# Mutations in an antibody Fv designed against KhpA

The target was the bacterial RNA-binding protein KhpA: MKDLLEYIVKNLVSIPDAVSIDENIANGEVNLMLTVDPSDMGLIIGKGGQTIHAIRKILTVRAIAENVRINLQLSEPETPAETQADTLEVEPKAVENKDTSKVNKKEEKLS

The starting Fv, numbered sequentially along each chain, was: VH: EVQLQQSGAELVKPGASVKLSCTASGFDITYVYMHWVKQRPEKGLEWIGRIFPYIKSIKYDPKFQDKATITADTSSNTAYLQLSSLTSEDTAVYYCAGSWTPLLEYWGQGTTLTVSS VL: DIQMTQSPASLSASVGETVTITCRASGNIHKRLAWYQQKQGKSPQLLVYNANTLGDGVPSRFSGSGSGTQYSLKINSLQPEDFGSYYCQHYYNRPYTFGGGTKLEIK

A model of the two together, with the target as the first chain:
Amino acid sequence: MKDLLEYIVKNLVSIPDAVSIDENIANGEVNLMLTVDPSDMGLIIGKGGQTIHAIRKILTVRAIAENVRINLQLSEPETPAETQADTLEVEPKAVENKDTSKVNKKEEKLS
Amino acid sequence: EVQLQQSGAELVKPGASVKLSCTASGFDITYVYMHWVKQRPEKGLEWIGRIFPYIKSIKYDPKFQDKATITADTSSNTAYLQLSSLTSEDTAVYYCAGSWTPLLEYWGQGTTLTVSS
Amino acid sequence: DIQMTQSPASLSASVGETVTITCRASGNIHKRLAWYQQKQGKSPQLLVYNANTLGDGVPSRFSGSGSGTQYSLKINSLQPEDFGSYYCQHYYNRPYTFGGGTKLEIK
Repeated sequence: MKDLLEYIVKNLVSIPDAVSIDENIANGEVNLMLTVDPSDMGLIIGKGGQTIHAIRKILTVRAIAENVRINLQLSEPETPAETQADTLEVEPKAVENKDTSKVNKKEEKLS
Repeated sequence: EVQLQQSGAELVKPGASVKLSCTASGFDITYVYMHWVKQRPEKGLEWIGRIFPYIKSIKYDPKFQDKATITADTSSNTAYLQLSSLTSEDTAVYYCAGSWTPLLEYWGQGTTLTVSS
Repeated sequence: DIQMTQSPASLSASVGETVTITCRASGNIHKRLAWYQQKQGKSPQLLVYNANTLGDGVPSRFSGSGSGTQYSLKINSLQPEDFGSYYCQHYYNRPYTFGGGTKLEIK
């Protein structure tokens, strides 16, 4: 599953080196977290979601053949190479508006 | 063609909250980055944050993390910026901008917020 | 956070002149740089992205250049409609900070 997704995505995006896939397999379910550079989100998703839906359909055919369920989620890094280092720098610097602010600010879920 | 229509000017008192809106046509905000930008007179542009509804991701400049709350309602194709505990420093024009990439390709007309004691 | 230092803050020039505006990033932004034009009373508009790619419909008298931490916007043969404010912005990592702006005025 992971290898098929990686092959497809790396051949679609402008920054293949920023592509990473985390795979978690449990209870007959394969969970894939696809990470791409932010500039490639439009390419991977398509304007009405058509591209990502096509990718899901391809993976579903493979999942049926392997007798598993598949779940594909899409993500982006903070930066391609600087995600962890930049996060560390920002957290100490954000002390001025501070870590309690980060804890009190929640990512909002879409309805 | 893509258009972003922002809500009208606001005059509010210090300490209050306000919720600004940005309604899109020509693209589905589910699949785009929607940014908010602050512009004070003579201060230039400041990036507040952005929402990407498809991946359920909301990110802020740390300077605005306690001031701003960004949300979206994909059924109405509308993004929102809520500003809390308003002070005179919040008096500005606020823009929404968006694209399928992180670029601020399409811009709203701006909403003037005046915080007056 | 990457800071953008834009210069000059203001610039006077005549129609037909060539001007250059610069931006310096406090860290490598790998050409993830955009230039925006804002005419008085209007919203900003994208001119250049990826350091040197013109946006759709942008006249060829505009050109962007640079890499690493040093970037420039060049406007050849200034036209009356080119006067206004110019901003750079990086989008390499968050926050996506802007330069301080350059006000381009008619001499």

None of these antibodies was made or assayed, and all structures and effects on binding are predictions.

## Heavy-chain W100->Y and light-chain H30->Y

Combining heavy-chain W100->Y with light-chain H30->Y left predicted binding about the same, and the starting design was kept. In CDR-H3, W100 had lain against target K47 and formed a backbone hydrogen bond with target G42, whereas the smaller tyrosine only grazed G42. In CDR-L1, H30 had made no lasting contact, but Y30 rested on target E82, T83 and Q84. The pose shifted, adding a salt bridge from light-chain R32 to target D37 and contacts from light-chain Y92 to target P80. Gains and losses may have cancelled.

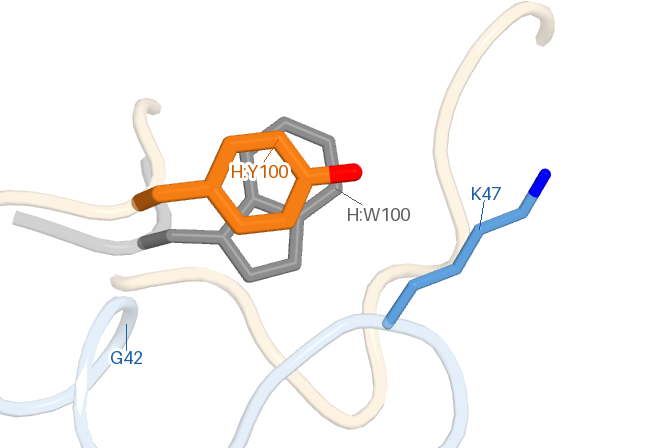
Heavy-chain W100->Y beside target G42 and K47, with the old side chain in gray, the new in orange and target residues in blue. In every panel, a dashed line is a polar contact in that particular model; the description keeps to bonds found in a majority of the models.

## Light-chain H30->Y and K31->N

With light-chain H30->Y and K31->N, predicted binding was stronger, and this mutant became the best design so far. Neither original residue had held the target steadily. Now Y30 lay against target E82 and T83, and N31 against target A85. The pose moved, and light-chain R32 and Y92 again engaged target D37 and P80. Recruiting CDR-L1 while retaining heavy-chain W100 probably helped, although the two mutations' contributions could not be separated.

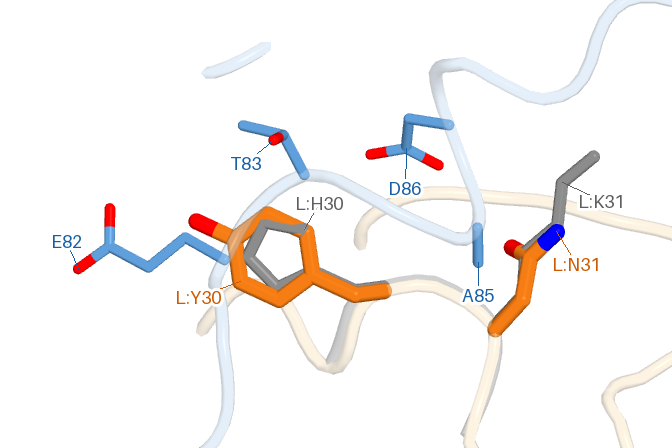
Light-chain H30->Y and K31->N with target E82, T83, A85 and D86.

## Light-chain N93->L and R94->T

The CDR-L3 mutations light-chain N93->L and R94->T scored far below the best design so far and were dropped. No reliable pose emerged. N93 had only brushed target P80, but R94 had formed salt bridges with target E76 and E78. A short, neutral threonine cannot replace those bridges, which makes their loss the likelier cause.

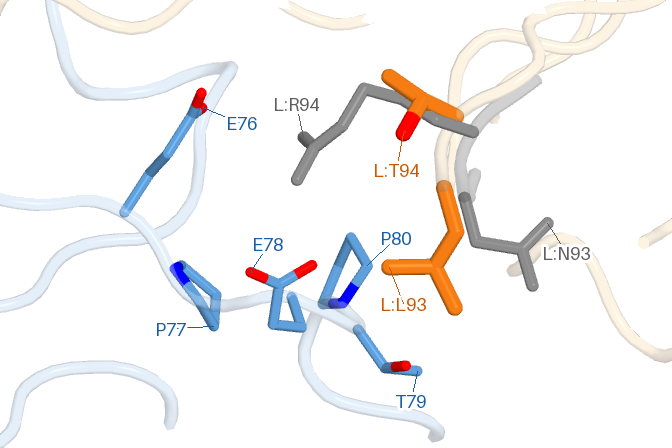
Light-chain N93->L and R94->T with the target stretch from E76 to P80.

## Heavy-chain Y54->N and light-chain Y92->H

Predicted binding was much weaker after heavy-chain Y54->N and light-chain Y92->H, and neither was kept. In CDR-H2, Y54 had covered target I45, I52 and L74 and hydrogen-bonded to target R56. In CDR-L3, Y92 had rested on target T79 and P80, bonding to the P80 backbone. The mutant could not be placed with confidence, perhaps because both smaller, more polar replacements lacked tyrosine's reach and nonpolar surface.

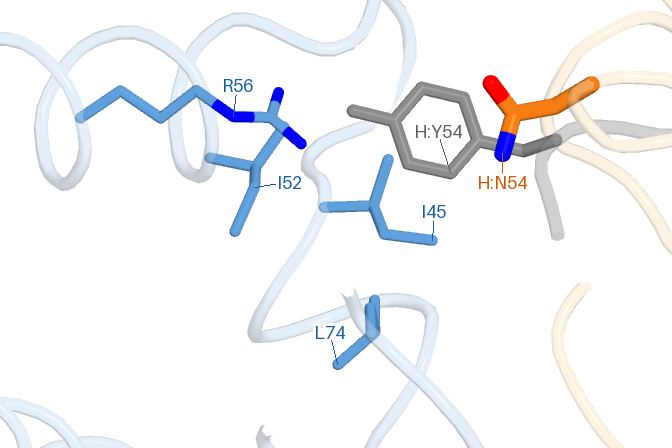
Heavy-chain Y54->N with target I45, I52, R56 and L74.

## Light-chain T53->N and N93->T

The mutant carrying light-chain T53->N and N93->T scored above the best design so far and replaced it. In CDR-L2, position 53 went from no stable contact to a light touch on target D86. T93 skimmed target T79 and P80, much as N93 had skimmed P80. The pose shifted, but these marginal contacts did not explain the gain.

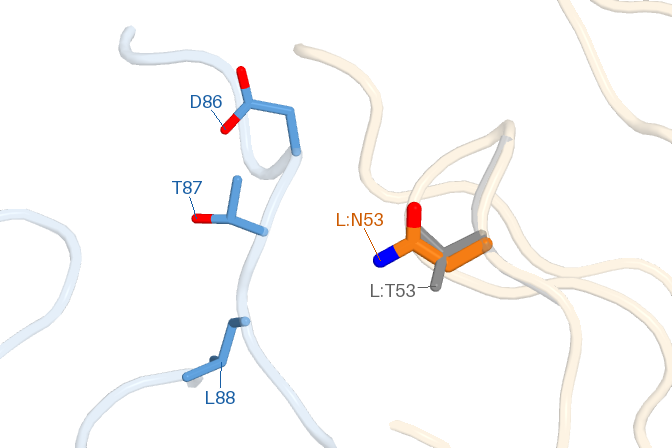
Light-chain T53->N with target D86, T87 and L88.

## Light-chain R32->K and T93->G

Light-chain R32->K together with T93->G made predicted binding far weaker, so both were discarded. The model gave no dependable pose. R32 had paired with target D37 and hydrogen-bonded to the backbone of target A81 and T83, while T93 had been peripheral. Lysine keeps the charge but lacks the branched guanidinium group that lets arginine hold several partners. Glycine may also have loosened CDR-L3.

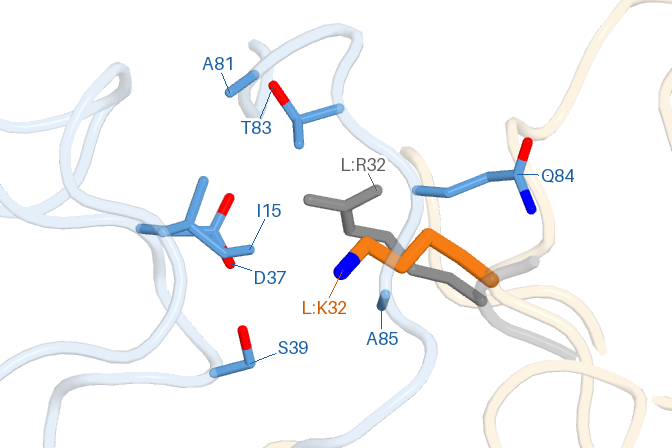
Light-chain R32->K with target D37, A81 and T83 among nearby residues.

## Heavy-chain Y31->E and light-chain Y30->P

Heavy-chain Y31->E and light-chain Y30->P scored below the best design so far and were not retained. In CDR-H1, Y31 had lain over target I45, G48 and G49. In a shifted pose, glutamate still met I45 and G48 and bonded to the backbone of both glycines. On the light chain, Y30 had contacted target E82 and T83 and made a backbone hydrogen bond with target A85, but P30 kept only E82. Proline has no amide hydrogen and restricts the backbone, which may have cost that bond.

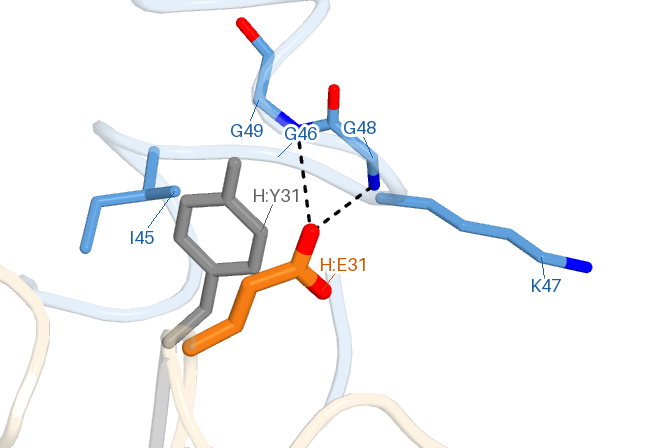
Heavy-chain Y31->E with the target stretch from I45 to G49.

## Heavy-chain Y33->E and light-chain Y92->L

Weaker predicted binding followed heavy-chain Y33->E and light-chain Y92->L, and the pair was set aside. Y33, in CDR-H1, had rested on target M41 and E76 and hydrogen-bonded to E76. Glutamate made no stable contact, plausibly because the target's acid repelled it. L92 met target P80 and T83 but lost tyrosine's bond to the P80 backbone. As the pose moved, heavy-chain S57 gained a bond to E76, while the salt bridge from heavy-chain K59 to target E78 disappeared.

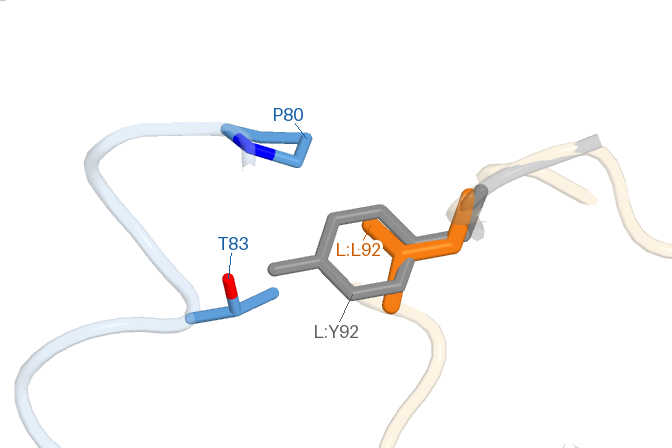
Light-chain Y92->L with target P80 and T83.

## Heavy-chain Y31->F and Y33->F

Removing two hydroxyls through heavy-chain Y31->F and Y33->F weakened predicted binding, so the tyrosines stayed. F31 preserved the packing on target I45, G48 and G49. F33, however, lost the hydrogen bond to target E76 and only brushed that residue and target P38. This contrast suggested that the hydroxyl mattered chiefly at position 33.

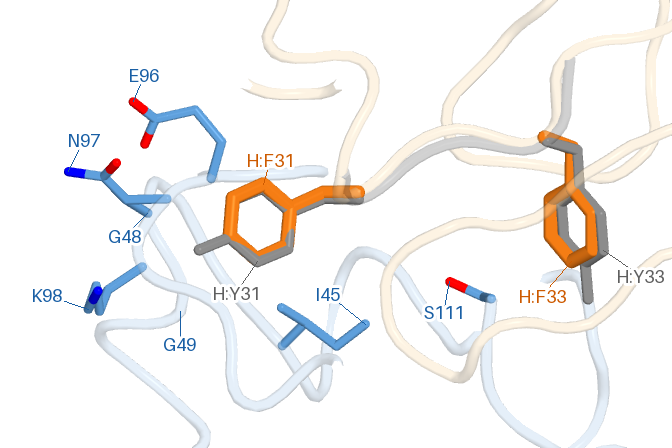
Heavy-chain Y31->F and Y33->F, with target residues including I45, G48 and G49.

## Light-chain N50->I

On its own, light-chain N50->I scored far below the best design so far and was rejected. This CDR-L2 asparagine had sat against target A85, whereas isoleucine found no lasting partner. The pose shifted, and light-chain R32 lost its bond to the backbone of target A81. A branched, nonpolar side chain seemed poorly suited to a site beside exposed target backbone.

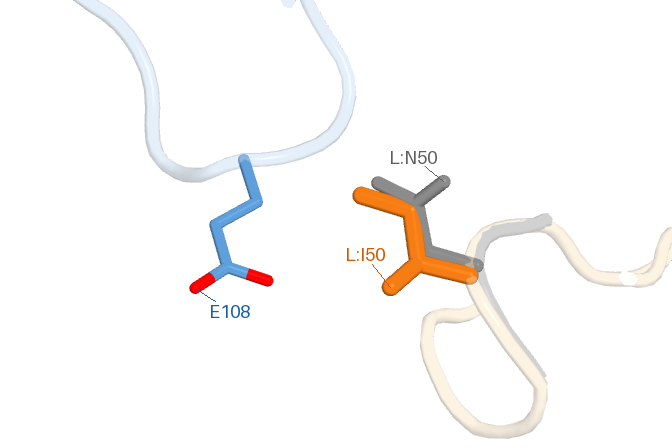
Light-chain N50->I with target E108.

## Heavy-chain I55->T and light-chain R94->I

For heavy-chain I55->T with light-chain R94->I, predicted binding was weaker, and the best design so far stood. I55, in CDR-H2, had packed against target L74 and E76, but the smaller threonine merely grazed target M41 and L74. I94 lost arginine's salt bridges to target E76 and E78, and heavy-chain K59 also let go of E78. Reduced packing and lost charge pairing could both have contributed.

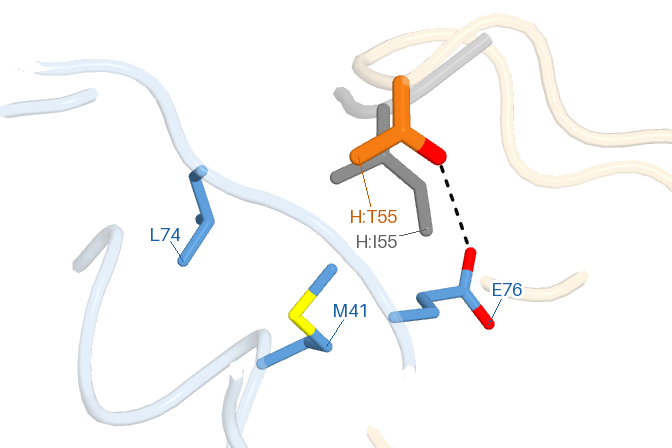
Heavy-chain I55->T with target M41, L74 and E76.

## Light-chain Y30->W

The single mutation light-chain Y30->W strengthened predicted binding and was carried forward. Like tyrosine, tryptophan lay on target E82 and T83 and kept the backbone hydrogen bond with target A85. Its larger ring may have covered the same surface more fully, though no new contact accounted for the gain.

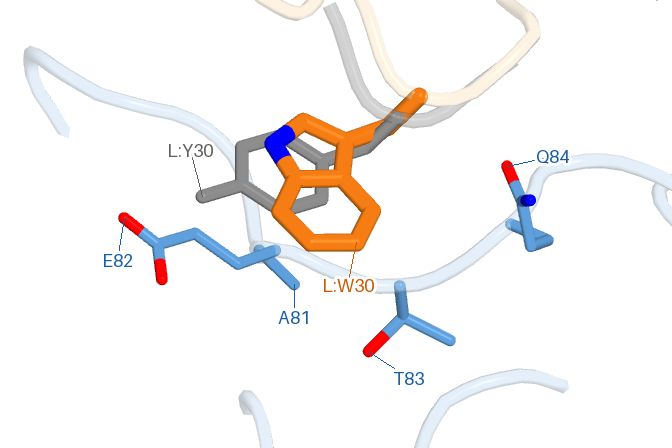
Light-chain Y30->W with the target stretch from A81 to Q84.

## Heavy-chain S57->G and light-chain R94->K

Heavy-chain S57->G paired with light-chain R94->K scored well below the best design so far, by a large margin, and was abandoned. No trustworthy pose was found. S57, in CDR-H2, had only just reached target E76, whereas R94 had bridged E76 and E78. Positive charge alone may be insufficient at position 94, although added flexibility from the glycine could also have been responsible.

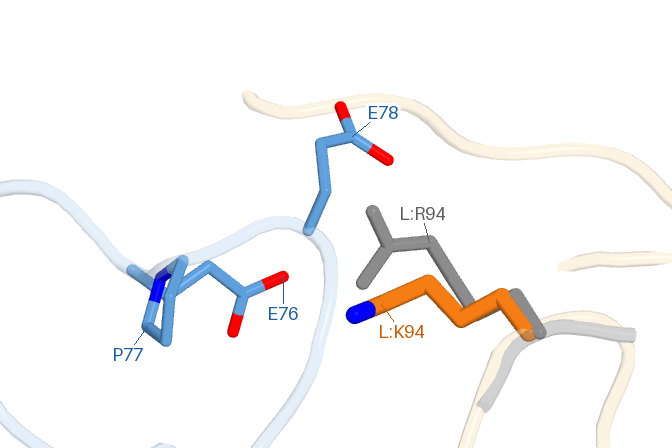
Light-chain R94->K with target E76, P77 and E78.

## Heavy-chain F52->H and light-chain W30->Y

Predicted binding grew stronger with heavy-chain F52->H and light-chain W30->Y, which gave a new best design so far. In CDR-H2, F52 had packed on target M41 and I45, which histidine touched only lightly. The restored Y30 met target E82 and Q84 and kept the backbone bond with A85. Elsewhere, heavy-chain I55 gained contact with target M41, heavy-chain T101 with target V90, and light-chain N31 with target A85.

This mutant differed from the one made by light-chain T53->N and N93->T only at heavy-chain position 52, so the advance over that design belonged to histidine. Its smaller ring may have let neighbouring residues settle closer.

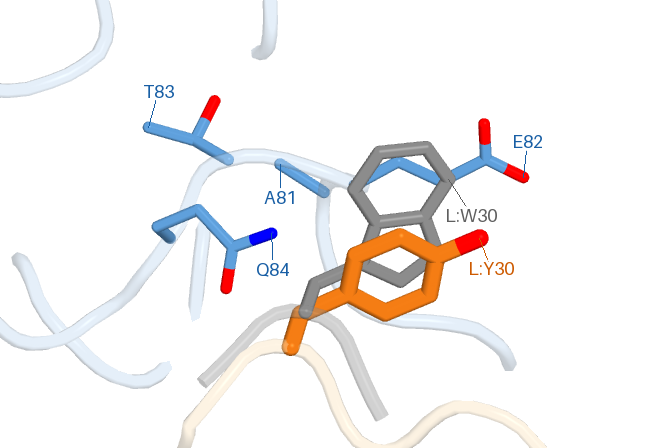
Light-chain W30->Y with the target stretch from A81 to Q84.

## Light-chain Y30->E

Light-chain Y30->E left predicted binding far weaker and was not adopted. Glutamate still touched target E82 and made a backbone hydrogen bond with T83, but it placed two negative charges together and lost tyrosine's contacts with target Q84 and A85. The pose moved, weakening the hold of light-chain R32 and separating heavy-chain T101 from target V90. Repulsion and loss of the ring were both plausible causes.

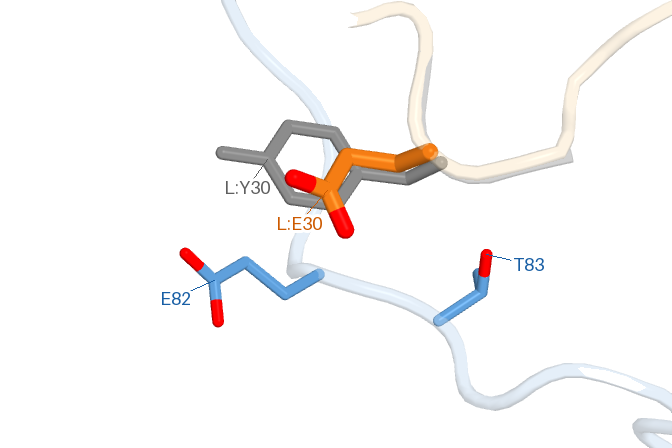
Light-chain Y30->E with target E82 and T83.

## Heavy-chain T101->S and light-chain Y30->R

The combination of heavy-chain T101->S and light-chain Y30->R fell far below the best design so far and was discarded. In a shifted pose, S101 in CDR-H3 left target V90 and only skimmed target P38 and S39. R30 formed a salt bridge with target E82 but gave up tyrosine's packing and backbone bond to A85. Light-chain N31 also left A85, and heavy-chain W100 left target P92. Complementary charge apparently could not offset these losses, though serine may have shared the blame.

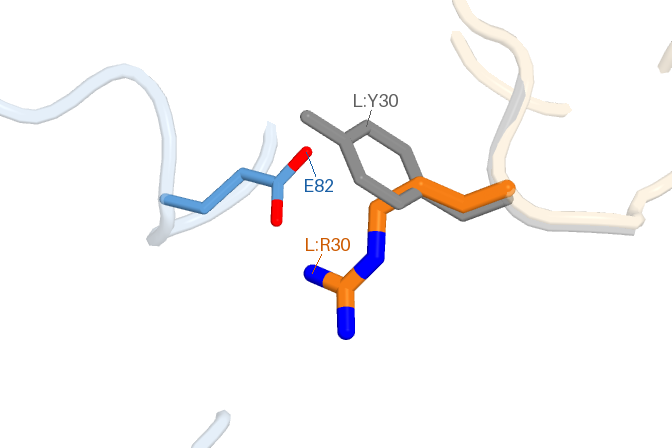
Light-chain Y30->R with target E82.

## Heavy-chain Y33->K and light-chain R32->Y

After heavy-chain Y33->K and light-chain R32->Y, predicted binding was much weaker, and both were dropped. The complex could not be modelled confidently. Lysine might have complemented target E76, but it lacked the ring that Y33 had laid against target M41. Tyrosine at light-chain position 32 could not reproduce arginine's salt bridge with target D37. Either loss may have been enough.

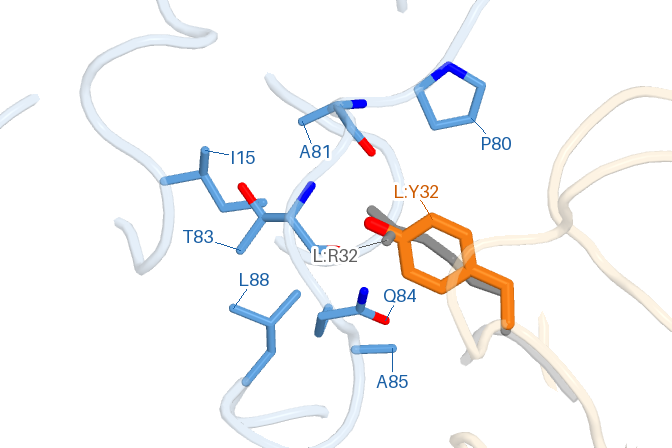
Light-chain R32->Y with target A81, T83 and A85 among nearby residues.

## Heavy-chain K59->N and light-chain R32->K

Heavy-chain K59->N with light-chain R32->K scored far below the best design so far, which was retained. In CDR-H2, N59 lost lysine's salt bridge with target E78 and barely reached E76. K32 still paired with target D37, but lost arginine's backbone bonds to target A81 and T83 and its packing on A85. The pose shifted, and CDR-H3 released target V90 and P92. Arginine thus appeared to supply more than charge, although its effect was not isolated.

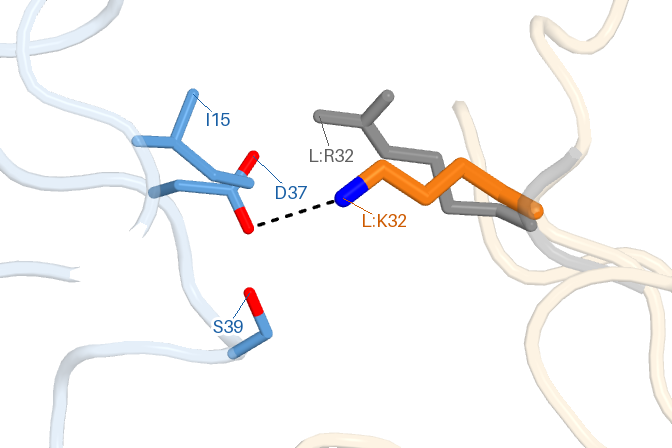
Light-chain R32->K with target I15, D37 and S39.

## The resulting design and what KhpA asks of a binder

The best design overall carried heavy-chain F52->H and light-chain H30->Y, K31->N, T53->N and N93->T. Its interface was modelled with confidence, and its predicted binding was far stronger than that of the starting Fv.

Its sequence was: VH: EVQLQQSGAELVKPGASVKLSCTASGFDITYVYMHWVKQRPEKGLEWIGRIHPYIKSIKYDPKFQDKATITADTSSNTAYLQLSSLTSEDTAVYYCAGSWTPLLEYWGQGTTLTVSS VL: DIQMTQSPASLSASVGETVTITCRASGNIYNRLAWYQQKQGKSPQLLVYNANNLGDGVPSRFSGSGSGTQYSLKINSLQPEDFGSYYCQHYYTRPYTFGGGTKLEIK

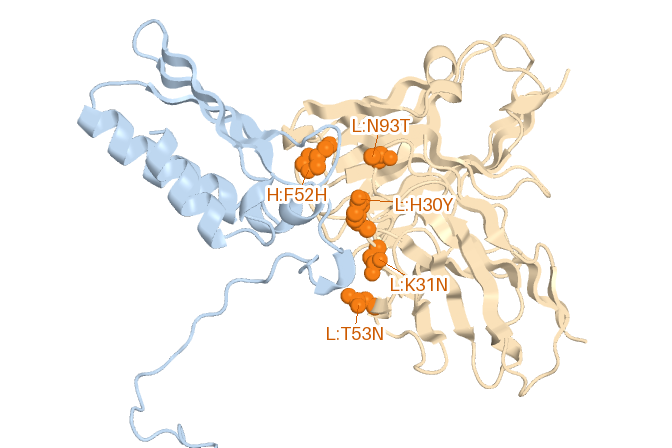
The final complex, with the target in pale blue, the Fv in pale orange and side chains that differ from the start as orange spheres.

The predictions favored aromatic and nonpolar heavy-chain residues over the target surface formed by M41, I45, the K47 to G49 loop, I52 and L74. Y31, Y33, Y54, I55 and W100 provided this cover, with the hydroxyls of Y33 and Y54 placed to bond with target E76 and R56. At heavy-chain position 52, histidine was preferred to phenylalanine. Target E76 and E78 were best met by positive charges from heavy-chain R50 and K59 and light-chain R94.

Along the target stretch from T79 to D86, the predictions favored light-chain residues that combined packing with hydrogen bonds. These were tyrosine or tryptophan at 30, asparagine at 31 and 50, tyrosine at 92, and arginine at 32, which also paired with target D37.

The clearest changes to avoid, each tested alone, were glutamate at light-chain 30 and isoleucine at light-chain 50. Paired mutations also argued against replacing light-chain R32 or R94, even with lysine, and against giving up the ring or hydroxyl of heavy-chain Y33.